# Reshaping a minibinder against a Halalkalicoccus protein

Target, a halobacterial output domain-containing protein from Halalkalicoccus (possibly one domain of it): MDEHSRTVDIADWEAIVSELDRFCVDGMTHVESDMAHCTIGDATIEIHADGRVAGSMPLHEFDGVIETLEFDHVGGTISAESEEITYTFRRPGETIT

Starting minibinder, 63 residues: RKLIVRLKINREAINGEFYIRKDYKKNRLYVSDKYGIILELPLSIVKISKSPYYYIIEEIEEQ

Modelled complex:
Amino acid sequence: MDEHSRTVDIADWEAIVSELDRFCVDGMTHVESDMAHCTIGDATIEIHADGRVAGSMPLHEFDGVIETLEFDHVGGTISAESEEITYTFRRPGETIT
Amino acid sequence: RKLIVRLKINREAINGEFYIRKDYKKNRLYVSDKYGIILELPLSIVKISKSPYYYIIEEIEEQ
């Protein structure tokens, strides 16, 4: 269970970087001191140490301040949550090349 | 008081690639694609607008 998904508080930057790198299979992970992002095909998710998350997909863009992230490595999703808001970034699958 | 979230959706993708559903009983707005829900937030404080290029869904926290 722990190896397939993990919920991380935005304040735990080292855990965020570790989980994002693990999530970014067959993609490109870039890490800086206050920002990390993963690019898979035309999709990018960018996570900032101050709590801002930006998602860029071919047909939509998300920008928001969040408190927790749930990495689902088997399902291929990152769920960014704040209070009553949930944004889900989905790893591009077999239908996106 | 401050912007909490913003989702910008390509305007031509609405009703083809993306679906917006309002649940007035639960006070929730859902944005989904063919794989599932991608954004969920309170309906009563959501602002929806559109431009020639985008359908914009955002929430601003009141102070």

The site spans two stretches of the target, L59 to V65 and E84 to R90, both mostly strand. The binder's first strand forms backbone hydrogen bonds with the former, and its fourth strand with the latter. Side chains pack against target residues including L59, H60, F62, I85 and Y87.

All structures and binding effects here are computed, not measured. Each design swaps binder residues in the template, the best design so far.

## Design 1

Tighter or looser binding after I4->L?

Prediction: Neither, really. Leucine keeps this first-strand position's backbone hydrogen bond to target V65, an interaction that needs no particular side chain. Binder L39 gains contact with target F62, to no evident benefit. The template stays.

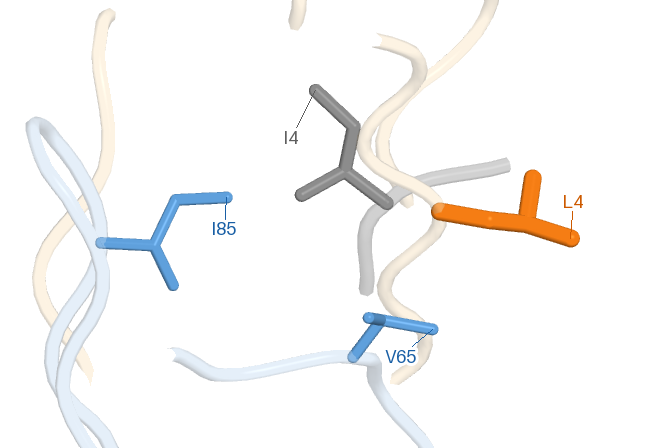
I4->L beside target V65 and I85, with the old side chain gray, the new one orange and target residues blue. The close-ups each come from a single predicted structure, whose polar contacts are dashed; only those that persist from model to model count as bonds in the text.

## Design 2

Does I9->L reduce binding to the target?

Prediction: No, it increases it. Both side chains only graze target L59 and H60 from the first strand, but binder I38 now packs against target Y87. Leucine's different branching may help the binder settle, an indirect gain. This becomes the template.

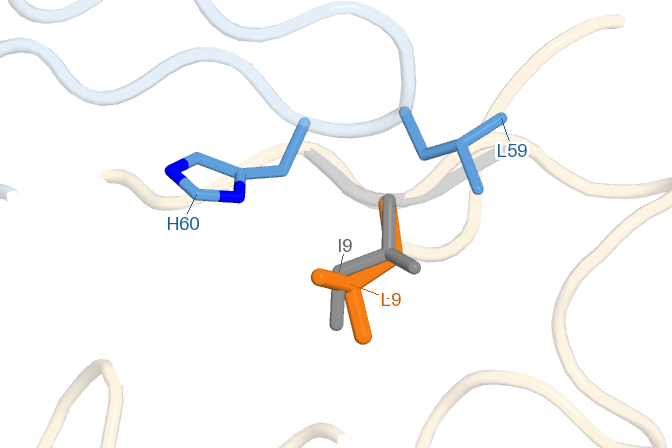
I9->L beside target L59 and H60.

## Design 3

Characterise the binding outcome of I45->R.

Prediction: Essentially unchanged binding. The loop isoleucine has no lasting target contact, whereas arginine forms a salt bridge with target E84. Competition from water may leave that pair worth little. The swap is dropped.

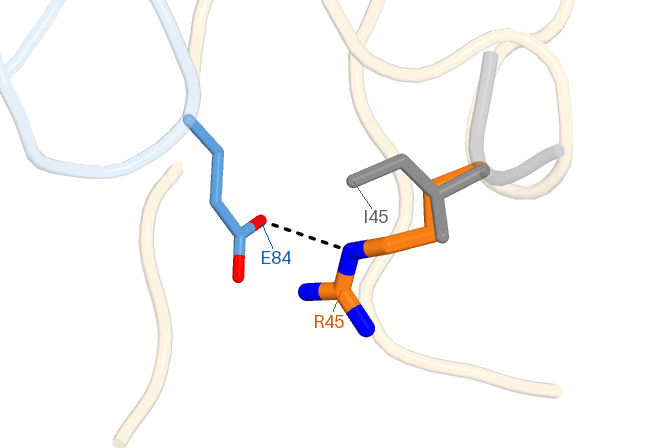
I45->R beside target E84.

## Design 4

Is binding preserved, improved, or reduced following E17->K/L41->F?

Prediction: Reduced. In its loop, lysine largely loses the glutamate's packing on target L59. On the fourth strand, phenylalanine presses against target I85, which leucine only brushed. Binder L7 gains target Y87, while binder V5 loses target G64. Lost loop packing or aromatic crowding could be responsible. Neither swap is kept.

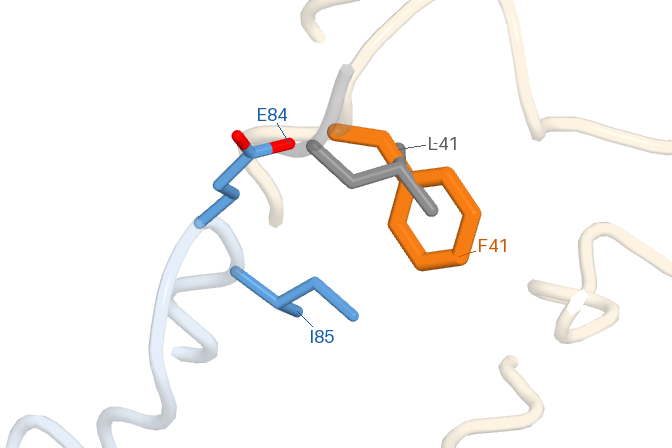
L41->F beside target E84 and I85.

## Design 5

How does R6->Y/Y35->Q change affinity for the target?

Prediction: Probably lowers it. Tyrosine 6 keeps the first strand's backbone bond to target D63 and adds packing there, but removes a positive charge beside that acid. Loop residue 35 still rests on target R90, now without an aromatic ring. Binder V5 loses target G64, and binder I38 loses target Y87. Either swap could be costly, and both are dropped.

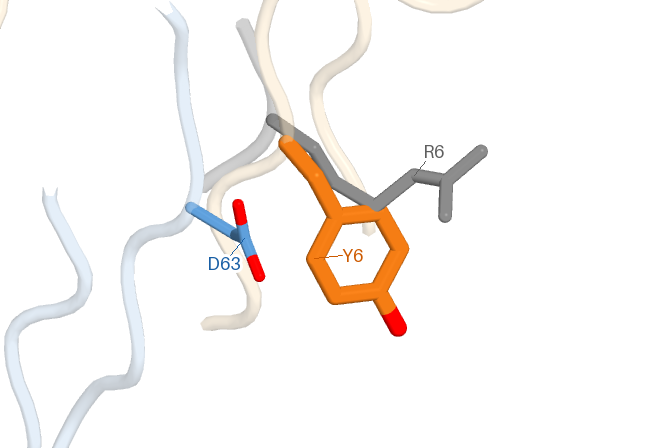
R6->Y beside target D63.

## Design 6

Is the E59->D variant worse at binding than the template?

Prediction: No, it is about equivalent. On the binder's sixth strand, the shorter acid still lies against target I85, so side-chain length seems to matter little here. The template stays.

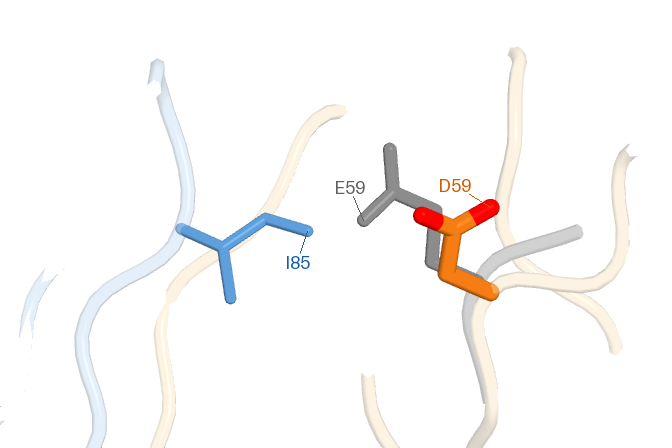
Binder E59->D beside target I85.

## Design 7

Tighter or looser binding after E40->R/E59->F?

Prediction: Much the same. Arginine keeps the fourth strand's backbone bond to target T86 despite the charge reversal. Phenylalanine packs on target I85, as glutamate did. Both positions look tolerant, unless their effects cancel. Neither swap is kept.

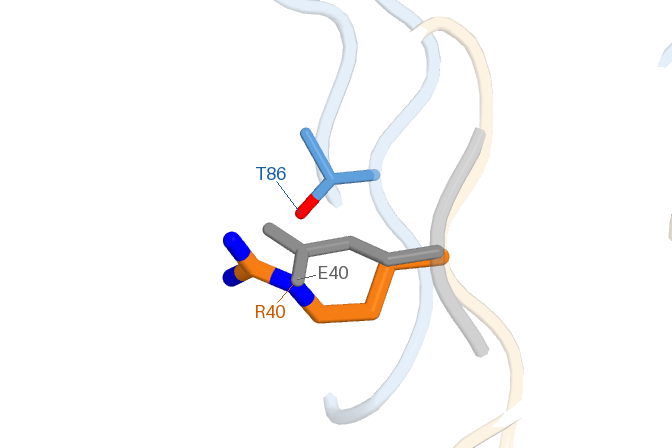
E40->R beside target T86.

## Design 8

Does I38->M/L39->H reduce binding to the target?

Prediction: Yes, drastically. In the template, both fourth-strand residues pack on target Y87, and I38 also contacts target H60 and bonds to the backbone of target T88. The variant cannot be placed reliably, so its contacts are unknown. Flexible methionine, more polar histidine or both may disrupt this hydrophobic patch. The template stays.

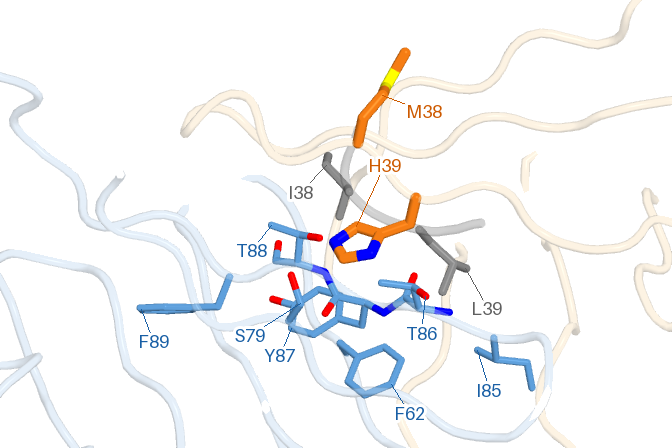
I38->M/L39->H laid onto the template's pose, with target F62, S79 and I85 to F89.

## Design 9

Characterise the binding outcome of R28->K.

Prediction: No real change. From the third strand, lysine hydrogen bonds to the backbone of target E84 just as arginine does. Either long, basic donor apparently serves. R28 stays.

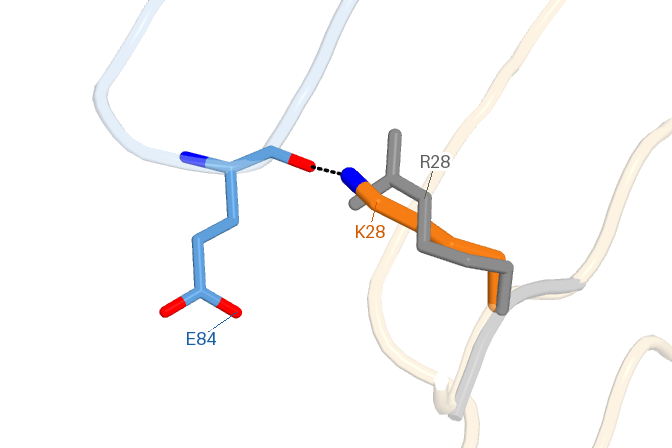
R28->K beside target E84.

## Design 10

Is binding preserved, improved, or reduced following I37->P?

Prediction: Improved. Isoleucine just skims target T88, and proline skims T88 and R90. Elsewhere, binder K8 gains a salt bridge with target E61, while binder E59 stops packing on target I85. Proline restricts the backbone and may hold the fourth strand in a favorable shape. This becomes the template.

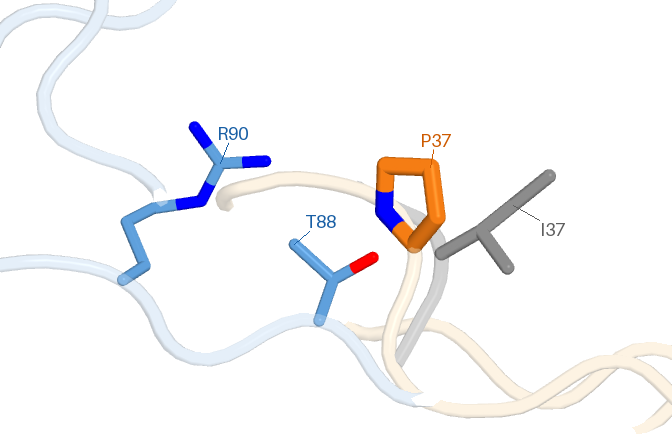
I37->P beside target T88 and R90.

## Design 11

How does I4->L change affinity in the current template?

Prediction: Probably leaves it unchanged. As in design 1, the backbone bond to target V65 survives. Binder E59 regains its packing on target I85, with no apparent reward. I4 stays.

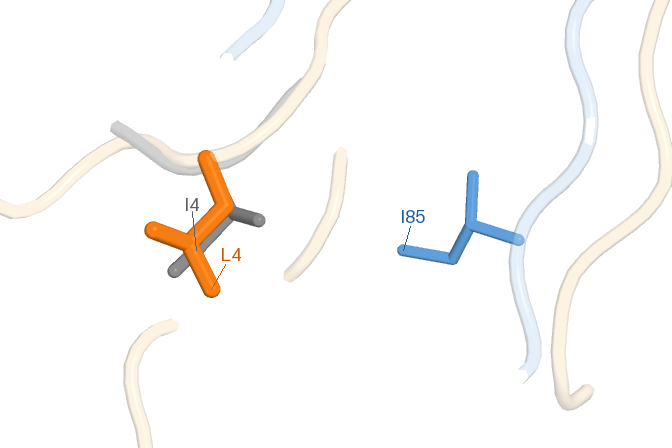
I4->L beside target I85.

## Design 12

Is the P37->I/S49->K variant worse at binding than the template?

Prediction: Yes, it is worse. Isoleucine loses the light touch on target R90, and binder K8 loses its salt bridge to target E61, though binder Y35 gains target T95. Fifth-strand residue 49 makes no stable target contact in either form. Design 10 points to the lost proline as the likely cause, although lysine may contribute. Both swaps are dropped.

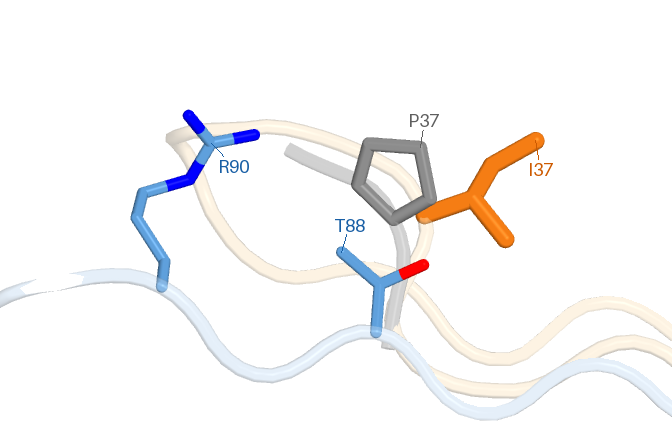
P37->I beside target T88 and R90.

## Design 13

Tighter or looser binding after V5->A?

Prediction: Tighter. Valine packs on target F62, G64 and I85, and alanine keeps F62 and I85. A smaller side chain may let the first strand sit more comfortably, though the contacts alone do not explain the gain. This becomes the template.

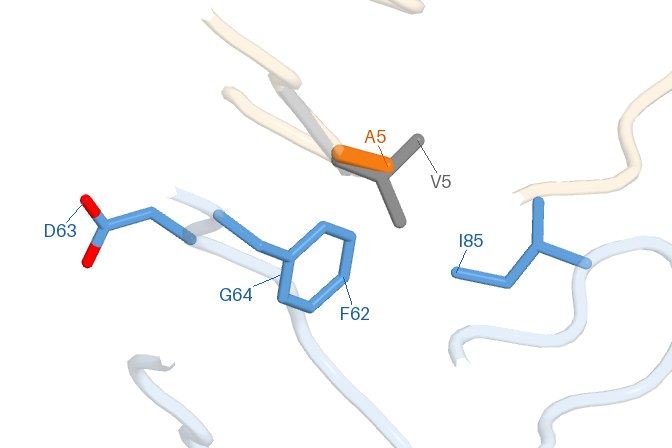
V5->A beside target F62, D63, G64 and I85.

## Design 14

Does L41->G/E59->L reduce binding to the target?

Prediction: No, it increases it. Glycine gives up the packing that L41 has on target I85 in this template, and binder residue 59 only grazes I85 before and after. Binder I4 now reaches I85, and binder R6 forms a salt bridge with target D63. However, binder L39 loses target F62 and Y87, and binder E61 comes near the like-charged target E84.

Less bulk at 41 may let the interface resettle, or removing the acid at 59 may help. The two effects cannot be separated, and both swaps enter the template.

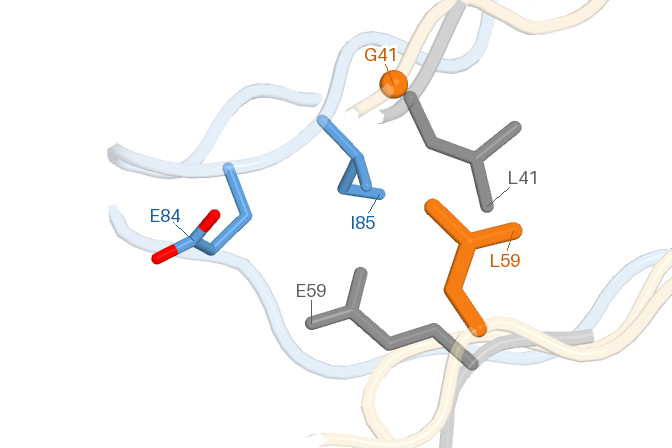
Binder L41->G/E59->L beside target E84 and I85.

## Design 15

Characterise the binding outcome of L39->K.

Prediction: Severely impaired binding. Leucine now packs on target I85, whereas lysine merely brushes target T86. Binder I4 also loses I85, and binder L59 gaining it does not compensate. A charge probably suits this hydrophobic patch poorly, which fits design 8, where polar histidine occupies the position. L39 stays.

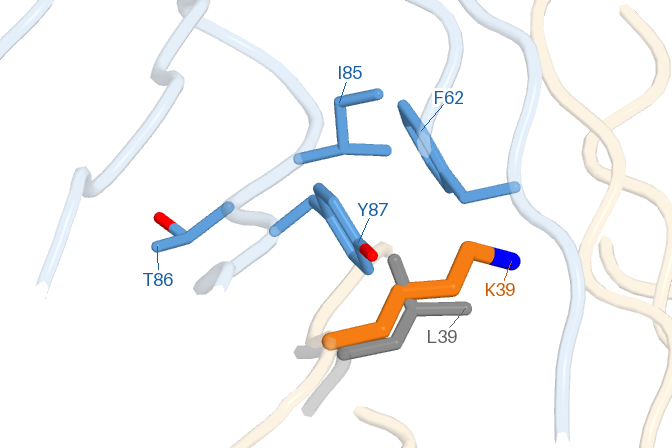
L39->K beside target F62, I85, T86 and Y87.

## Design 16

Is binding preserved, improved, or reduced following I4->V/K8->R?

Prediction: Preserved. Valine keeps the backbone bond to target V65 and the packing on target I85. Arginine keeps both the backbone bond and the salt bridge to target E61. Binder A5, R6 and L39 add packing on target I85, D63 and F62 respectively, without a clear benefit. The template stays.

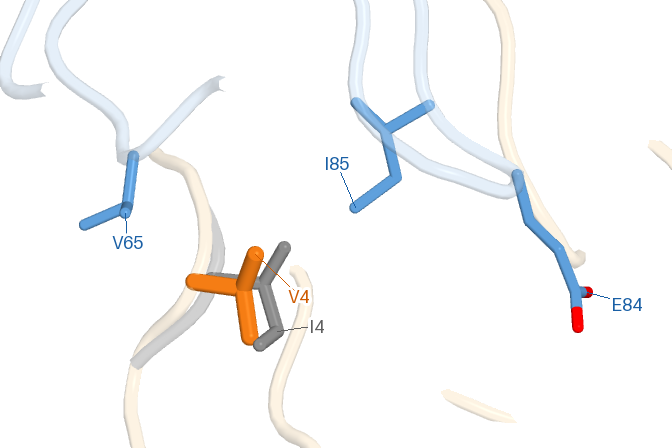
I4->V beside target V65, E84 and I85.

## The resulting binder

The best overall is design 14, carrying V5->A/I9->L/I37->P/L41->G/E59->L: RKLIARLKLNREAINGEFYIRKDYKKNRLYVSDKYGPILEGPLSIVKISKSPYYYIIELIEEQ

It is predicted to bind far better than the starting minibinder, with a confidently modelled interface.

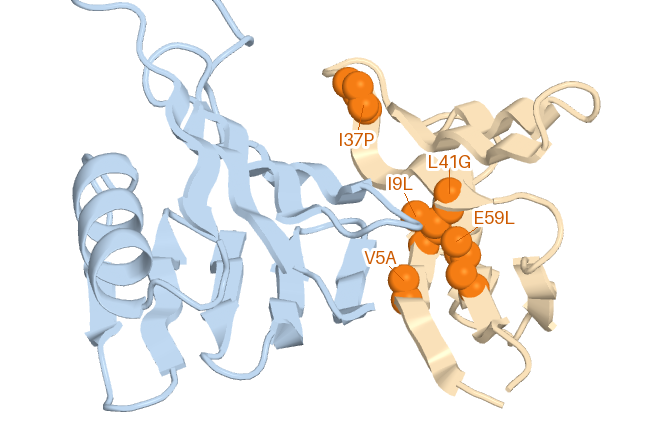
The final complex, with the target pale blue, the binder pale orange and side chains that differ from the start as orange spheres.

## What this target wants

The predictions favor a binder that pairs with both target strands. Binder residues 4, 6, 8 and 10 bond to the backbone of target V65, D63, E61 and L59, while binder 38 and 40 bond to target T88 and T86.

Hydrophobic side chains fill in the interface: binder L7 against target H60 and F62, F18 against L59 and H60, I38 against H60 and Y87, and L39 against I85. Binder L7 and F18 are never varied, so their importance is inferred from contacts. Position 4 accepts isoleucine, leucine or valine. Basic residues at binder 6 and 8 complement target D63 and E61, and binder Y35 rests on target R90.

The predictions also favor alanine at binder 5, leucine at 9, proline at 37, and glycine at 41 together with leucine at 59. They argue most strongly against charge at 39, and probably against polar residues there generally. The pairs E17->K/L41->F and R6->Y/Y35->Q are also best avoided. An added contact, even a salt bridge to target E84, does not by itself improve predicted binding.